The target was a bacterial DUF1330 domain-containing protein, possibly a single domain of it.

Target sequence: MAAYMILDIEVTDPVGFERYTQLAPHALTAYGGSCVARGGRTETLEGDWVPNRLVILECPDVARAKQWLESPEYREARGLRRQSATTNIVVIDGVA

Starting nanobody (VHH) binder, numbered sequentially along the chain: EVQLVESGGGLVQAGGSLRLSCVASGITINFEFAAWYRQPPGNERDWVATIFGDSTYYADSVKGRFTVSRDNAKNTLYLQMNSLEPEDTATYYCWDDYELIWGQGTLVTVSS

Here is the predicted structure of the unmutated complex.
Amino acid sequence: MAAYMILDIEVTDPVGFERYTQLAPHALTAYGGSCVARGGRTETLEGDWVPNRLVILECPDVARAKQWLESPEYREARGLRRQSATTNIVVIDGVA
Amino acid sequence: EVQLVESGGGLVQAGGSLRLSCVASGITINFEFAAWYRQPPGNERDWVATIFGDSTYYADSVKGRFTVSRDNAKNTLYLQMNSLEPEDTATYYCWDDYELIWGQGTLVTVSS
Repeated sequence: MAAYMILDIEVTDPVGFERYTQLAPHALTAYGGSCVARGGRTETLEGDWVPNRLVILECPDVARAKQWLESPEYREARGLRRQSATTNIVVIDGVA
Repeated sequence: EVQLVESGGGLVQAGGSLRLSCVASGITINFEFAAWYRQPPGNERDWVATIFGDSTYYADSVKGRFTVSRDNAKNTLYLQMNSLEPEDTATYYCWDDYELIWGQGTLVTVSS
């Protein structure tokens, strides 16, 4: 059953974050993940939430998502992201 | 599929100017988060300029001489290069965050 990660990213250093975006896909692919949505324009349809940069990732399951996040392959990218942005990350099991 | 195509490169004398263009094909993108890089012959790709929202950022080596801009009506990212120096000789690439895509590159040669 697929799992989905939702990242809400407030970019504080766009130049530094640019490097992160170029490095990060390698580690995700290594753990069977793929990007479903990345930094597209968001539109609030109801309520007051105006998200920052939203990213939605798909992984084979929650365990793989957690392994990716803590992986040696992602470590450099994670460091770059933390230096250039403030991020909230959640993971949820998909349906069927 | 979205593709980026750079153009406007060529041979120019030192002190001259060029304007590079990068056009997105396949769909319209707004270049909200985009950049220019360059790769000098035999060297690694270096960052040149970034546009993020209404803000622009430049490498120290090009600050004051180069200007990045966009024209969403034309689906185009630009790099205006003034006061060119031989050290600016490189293949120039555009990049966009929309699908993490790169262009094919356009060669700029600055002769002394």

All structures and effects described here were predicted, and none rests on a binding measurement.

In step 1, after phenylalanine 33 to tyrosine, the binder showed a large loss in predicted affinity relative to the starting design, which remained the reference. Phe33, in CDR1, had rested against target Pro14, Phe17 and Glu18. The variant could not be placed reliably on the target, so any explanation is tentative, but the added hydroxyl may have lacked room there.

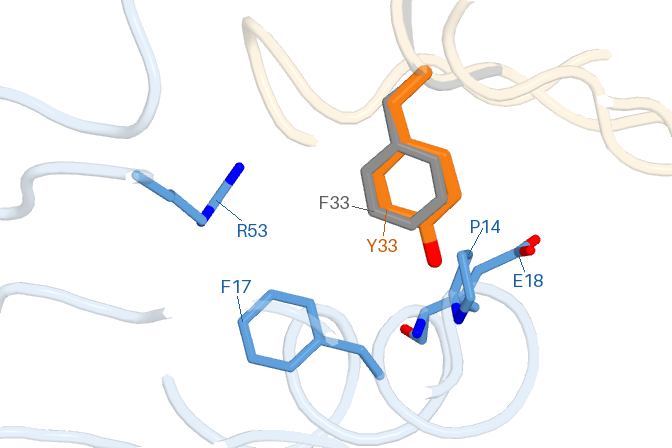
Phenylalanine 33 to tyrosine, overlaid on the earlier design's pose, with the old side chain gray, the new one orange and target Pro14, Phe17, Glu18 and Arg53 blue. Throughout, dashed lines are the polar contacts of just the one model drawn; a bond that most other predictions lack is treated as absent in the text.

Step 2 combined phenylalanine 33 to leucine with two CDR2 edits, phenylalanine 52 to tyrosine and tyrosine 57 to phenylalanine. Together they conferred improved predicted binding and became the reference. Leu33 kept target Phe17 and Glu18 but left Pro14, which both CDR2 rings still covered. Target Glu18 exchanged a hydrogen bond with binder Thr50 for one with Trp95 and met binder Ala35, while Trp95 also bonded to target Thr21. The smaller leucine may have let the surfaces settle differently, although no edit was isolated.

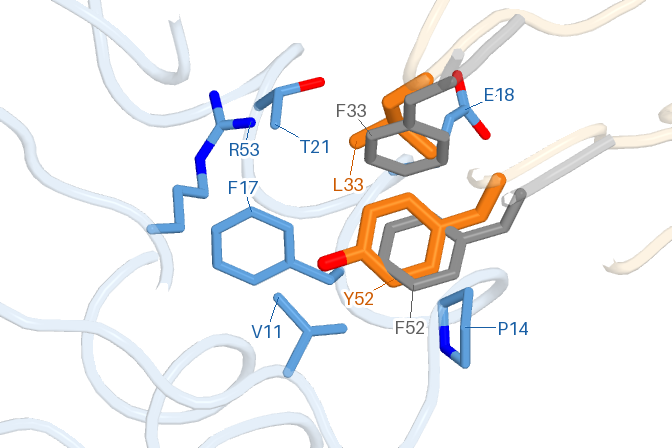
Phenylalanine 33 to leucine and phenylalanine 52 to tyrosine, with target Val11, Pro14, Phe17 and Glu18.

With aspartate 97 to serine in step 3, the computed affinity rose, and the edit was retained. This CDR3 position gave up a salt bridge with target Arg53 but gained a hydrogen bond to Thr21, and its backbone switched partners from Arg38 to Arg53. The neighboring binder Tyr98 came to lie along target Arg38, Gly39 and Gly40. A small hydroxyl side chain apparently suited the site better than a charge.

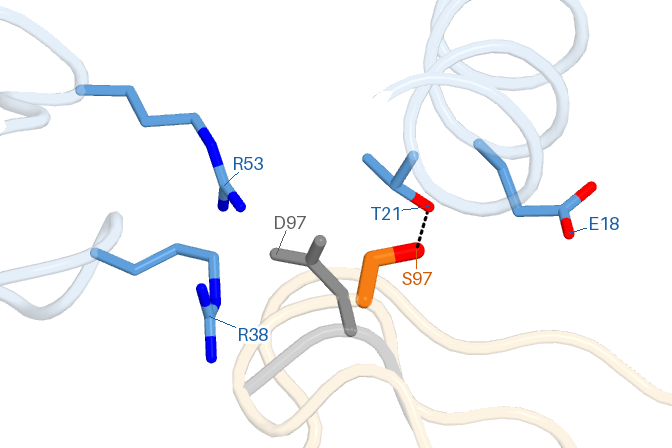
Aspartate 97 to serine, with target Glu18, Thr21, Arg38 and Arg53.

The step 4 variant, carrying serine 97 to leucine, tyrosine 98 to alanine and leucine 100 to isoleucine, was predicted to be far less able to bind and was discarded. Leu97 and Ala98 only grazed the target, and their predecessors' hydrogen bonds disappeared. Ile100 kept target Arg38 but lost Thr21 and Pro25. With so much of CDR3 disengaged, the loss could not be assigned to one edit.

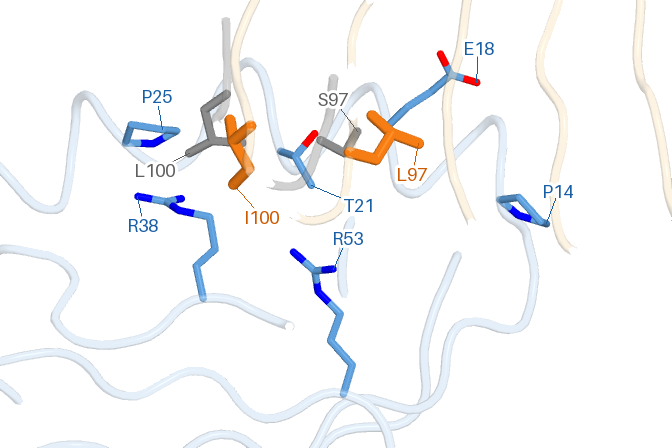
Serine 97 to leucine and leucine 100 to isoleucine, with target Thr21, Pro25, Arg38 and Arg53.

With serine 97 to glycine in step 5, the binder was expected to grip the target much worse, and Ser97 stayed. No dependable model of the complex emerged. Glycine removed the hydroxyl that had bonded to target Thr21 and may also have loosened the loop, so small size alone seemed insufficient.

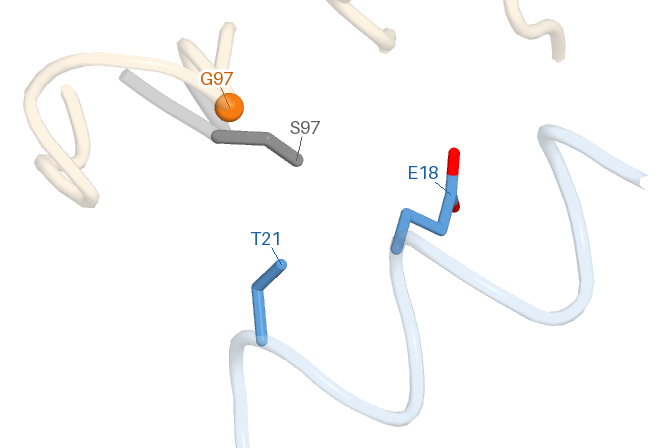
Serine 97 to glycine, with target Glu18 and Thr21.

After tyrosine 98 to asparagine in step 6, the binder showed a gain in predicted affinity and became the reference. The ring had spread over target Arg38, Gly39 and Gly40. Asparagine retained the Gly39 contact and the bond from its own backbone to Arg38, and added a hydrogen bond to target Arg53. Its amide oxygen, a natural acceptor for arginine, was probably worth more than the lost aromatic surface.

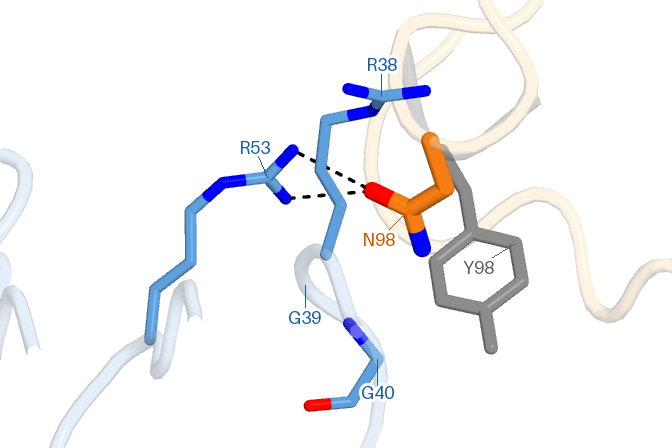
Tyrosine 98 to asparagine, with target Arg38, Gly39, Gly40 and Arg53.

Judged against this reference, serine 97 to leucine, made alone in step 7, conferred greatly diminished predicted binding and was dropped. Leucine touched target Glu18 and Thr21 but could not hydrogen-bond through its side chain. Binder Leu33, Ala35 and Tyr37 all lost their close fit against Glu18, as they had in step 4, suggesting that the extra bulk disturbed the center of the interface.

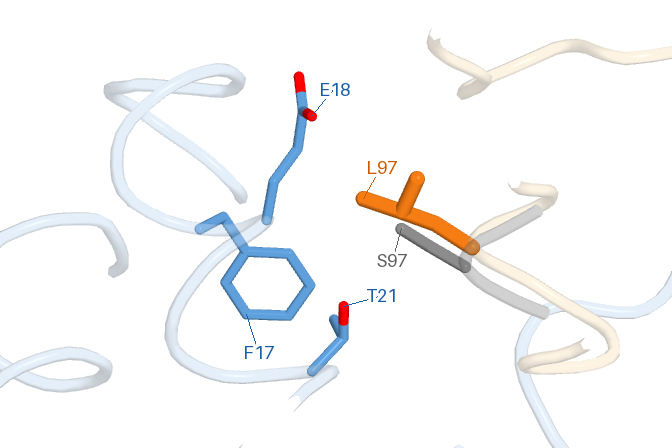
Serine 97 to leucine, with target Phe17, Glu18 and Thr21.

With tryptophan 95 to phenylalanine in step 8, the modelled affinity rose, and the edit was carried forward. The smaller CDR3 ring still lay against target Glu18 and Gln22 but gave up hydrogen bonds to Glu18 and Thr21, and the backbone of binder Ser97 released target Arg53. These losses did not explain the gain, though phenylalanine may simply have fitted the helix face more easily.

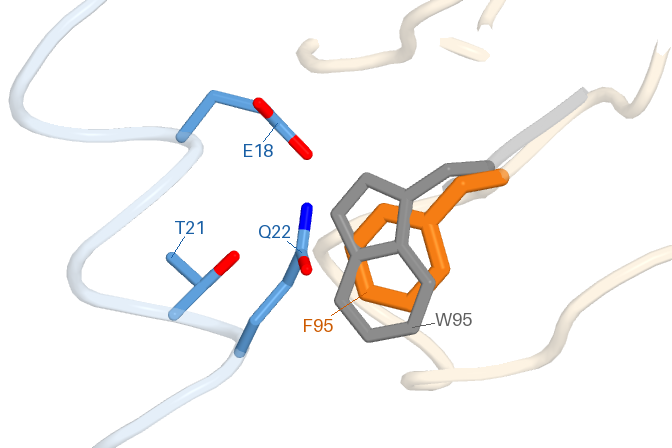
Tryptophan 95 to phenylalanine, with target Glu18, Thr21 and Gln22.

The glutamate 99 to isoleucine variant of step 9 was predicted to be about as able to bind as the reference, which was unchanged. Either side chain merely brushed target Arg38, consistent with a peripheral CDR3 position. The backbone bond from binder Ser97 to target Arg53 returned without evident benefit.

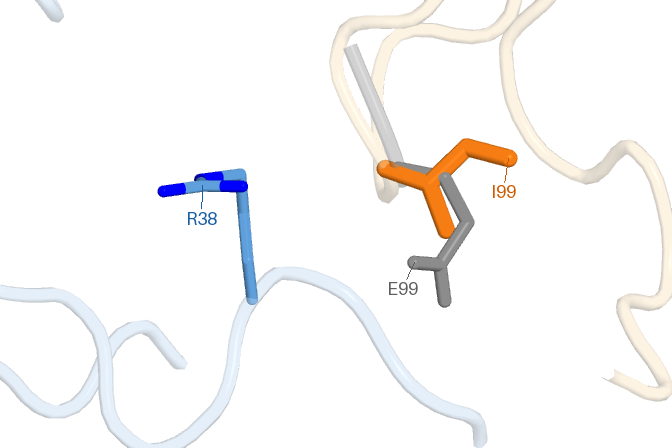
Glutamate 99 to isoleucine, with target Arg38.

With tyrosine 52 to phenylalanine in step 10, the binder was expected to grip the target about the same, and Tyr52 was kept. Both rings covered target Val11 and Pro14, so the hydroxyl appeared dispensable on this nonpolar patch.

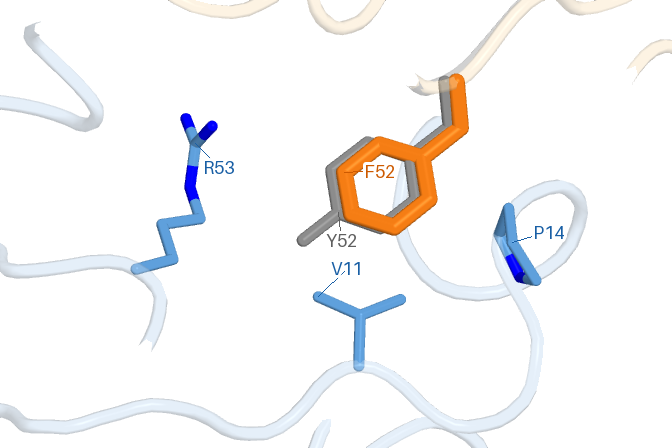
Tyrosine 52 to phenylalanine, with target Val11, Pro14 and Arg53.

After asparagine 98 to tyrosine in step 11, the binder showed a large loss in computed affinity, and the edit was rejected. Tyrosine leaned on target Arg53 without hydrogen-bonding to it and lost asparagine's bond to the Gly39 backbone, while binder Leu100 slipped off target Pro25. This reversal of step 6, now alongside binder Phe95, again pointed to a preference for a compact polar side chain.

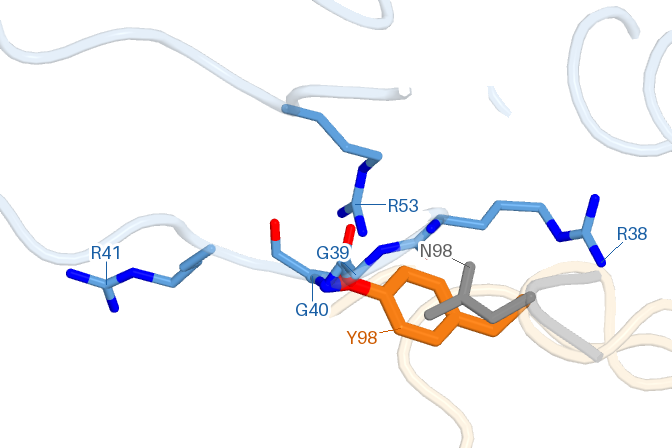
Asparagine 98 to tyrosine, with target Arg38, Gly39, Gly40, Arg41 and Arg53.

Judged against the reference, threonine 50 to serine in step 12 conferred much weaker predicted binding and was not kept. Thr50, in CDR2, had only skimmed target Pro14, Val15 and Glu18. Serine hydrogen-bonded to Glu18, but that residue lost its bond with binder Tyr37 and its contact with Ala35. The new bond may have drawn the glutamate out of a better position.

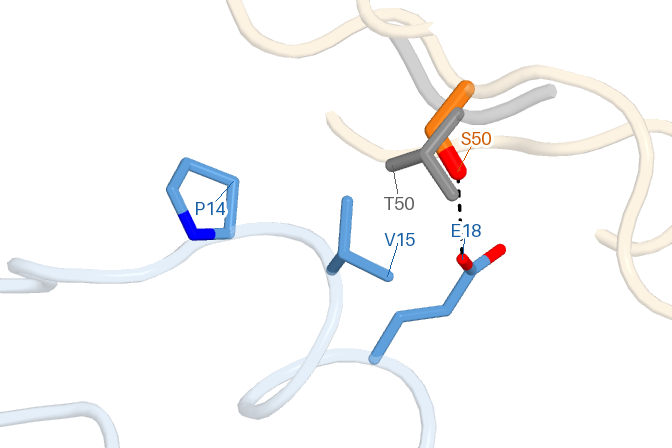
Threonine 50 to serine, with target Pro14, Val15 and Glu18.

With leucine 100 to tryptophan in step 13, the predicted affinity fell, and Leu100 was retained. Leucine had spanned target Thr21, Pro25 and Arg38. The indole lay against Gln22 and Pro25 and bonded to the backbone of Thr21 and Gln22, but abandoned Arg38. Bridging the target's helix and strand seemed more valuable than these extra hydrogen bonds.

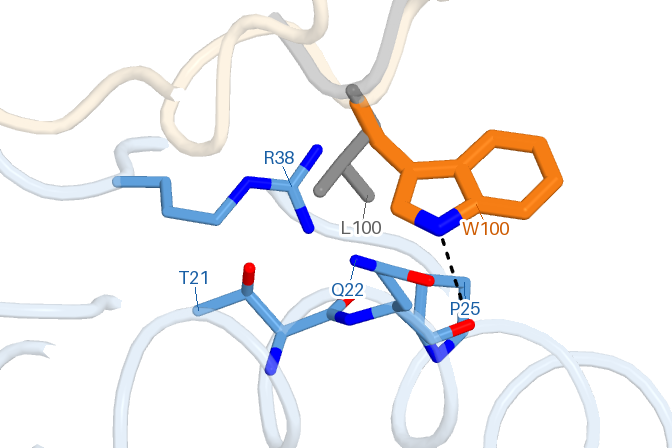
Leucine 100 to tryptophan, with target Thr21, Gln22, Pro25 and Arg38.

The leucine 33 to valine variant of step 14 was predicted to be less able to bind and was set aside. Valine lost target Phe17 and Glu18, keeping only a glancing contact with Arg53. It was presumably too short to reach the helix.

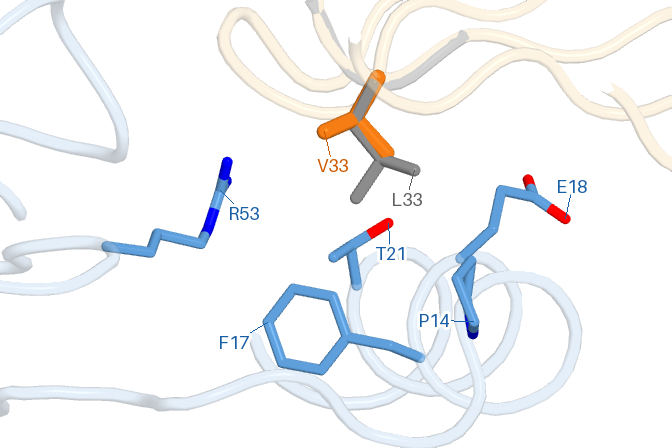
Leucine 33 to valine, with target Pro14, Phe17, Glu18 and Arg53.

With leucine 33 to methionine, tyrosine 52 to arginine and asparagine 98 to arginine in step 15, the binder was expected to grip the target far worse, and none was adopted. The complex could not be modelled with confidence. One arginine replaced the ring over nonpolar target Val11 and Pro14, and the other brought positive charge toward target Arg38 and Arg53. Either could have been harmful, and the methionine's share was unknown.

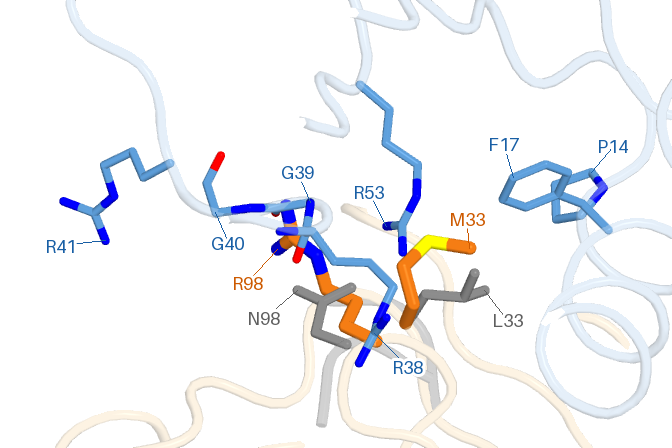
Asparagine 98 to arginine and leucine 33 to methionine, overlaid on the earlier design's pose, with target Phe17, Arg38 and Arg53.

After leucine 33 to phenylalanine, tyrosine 52 to phenylalanine and phenylalanine 95 to tryptophan in step 16, the binder showed a large loss in predicted affinity, and the reference stood. Phe33 regained target Pro14 and Trp95 regained Thr21, but binder Ser97 lost its hydrogen bond to Thr21 and binder Ala35 left Glu18. Since the position 52 edit had been neutral alone, crowding by the larger residues at 33 and 95 was the likelier cause.

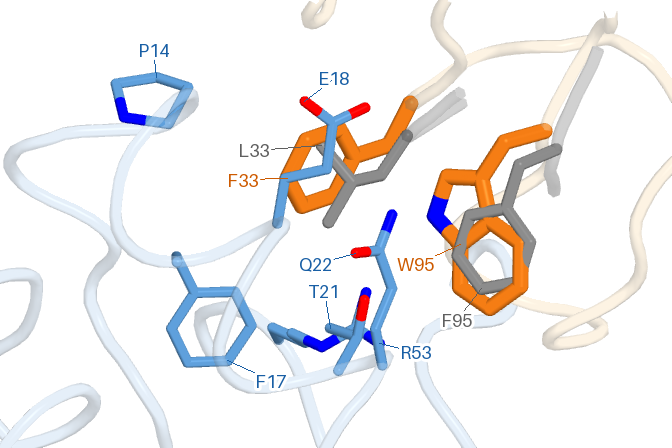
Leucine 33 to phenylalanine and phenylalanine 95 to tryptophan, with target Pro14, Phe17, Glu18, Thr21 and Gln22.

In step 17, phenylalanine 57 to tyrosine, phenylalanine 95 to tyrosine and leucine 100 to phenylalanine together conferred sharply diminished predicted binding and were discarded. Tyr57 kept target Pro14 and Val15, Tyr95 added hydrogen bonds to Thr21 and Gln22, and binder Glu99 formed a salt bridge with target Arg38. However, Phe100 lost Arg38, and binder Asn98 lost target Gly39. The new polar contacts apparently did not compensate, though the edits' effects could not be separated.

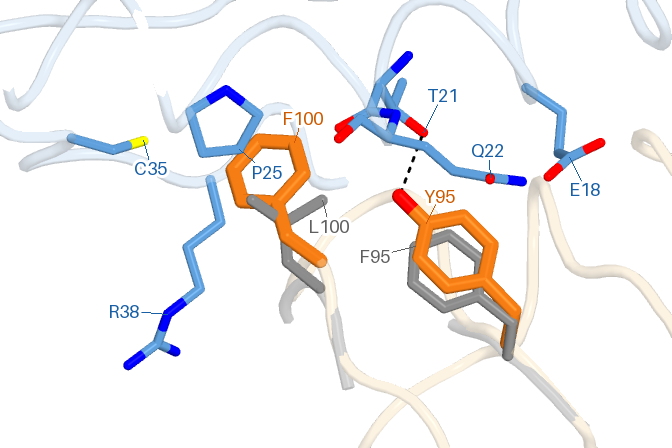
Phenylalanine 95 to tyrosine and leucine 100 to phenylalanine, with target Thr21, Gln22, Pro25 and Arg38.

With serine 97 to threonine in step 18, the computed affinity fell steeply, and serine was kept. Threonine still touched target Thr21 but no longer hydrogen-bonded to it, and binder Leu33 lost target Glu18. The added methyl group probably kept the hydroxyl from adopting a useful orientation.

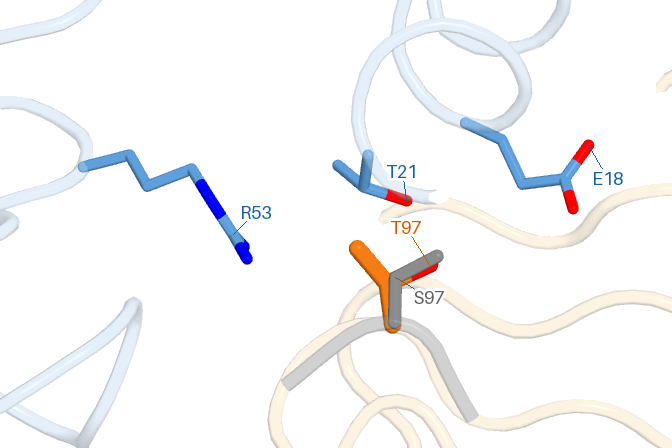
Serine 97 to threonine, with target Glu18, Thr21 and Arg53.

The step 19 variant, carrying alanine 35 to histidine, phenylalanine 95 to tyrosine and serine 97 to threonine, was predicted to be far less able to bind and was rejected. His35, in CDR1, still met target Glu18. Tyr95 bonded to target Gln22 while binder Tyr37 ceased to, and binder Phe57 left target Val15. Thr97 again missed the bond to target Thr21 and had been very costly alone, so the other edits could not be judged.

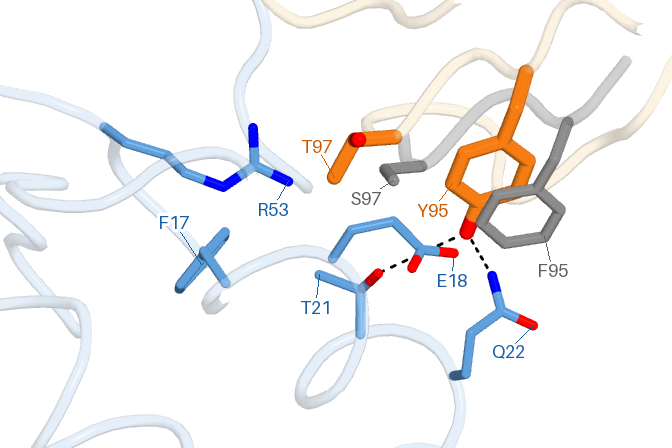
Serine 97 to threonine and phenylalanine 95 to tyrosine, with target Glu18, Thr21 and Gln22.

The best design overall was the reference established in step 8, with Leu33, Tyr52, Phe57, Phe95, Ser97 and Asn98 as its edited residues. It had a confidently modelled interface and was predicted to bind far better than the starting design.

Final sequence: EVQLVESGGGLVQAGGSLRLSCVASGITINFELAAWYRQPPGNERDWVATIYGDSTFYADSVKGRFTVSRDNAKNTLYLQMNSLEPEDTATYYCFDSNELIWGQGTLVTVSS

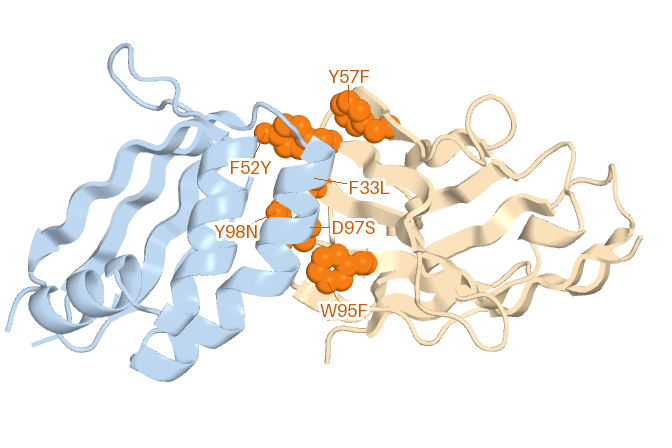
The whole final complex, with the target pale blue, the binder pale orange and side chains that differ from the start shown as orange spheres.

The predictions favored a binder that covered the target's helix from Pro14 to Pro25 with closely fitted, mostly nonpolar side chains. Binder aromatics at 47, 52 and 57 covered target Val11, Pro14 and Val15, with either phenylalanine or tyrosine serving at 52. Binder Leu33, Ala35 and Phe95 surrounded target Glu18, framework Tyr37 hydrogen-bonded to Glu18 and Gln22, and framework Trp102 lay against Gln22. In CDR3, the models favored serine at 97 for target Thr21, asparagine at 98 for Gly39 and Arg53, and leucine at 100 to bridge Pro25 and Arg38, whereas position 99 tolerated a change of chemistry.

The predictions disfavored tyrosine or valine at binder position 33, serine at 50, tryptophan at 95 or 100, tyrosine at 98 and every alternative to serine tried at 97. Extra hydrogen bonds or salt bridges generally brought no predicted benefit when they came at the cost of the fit around target Glu18 or the hold of CDR3 on Thr21, Arg38 and Gly39.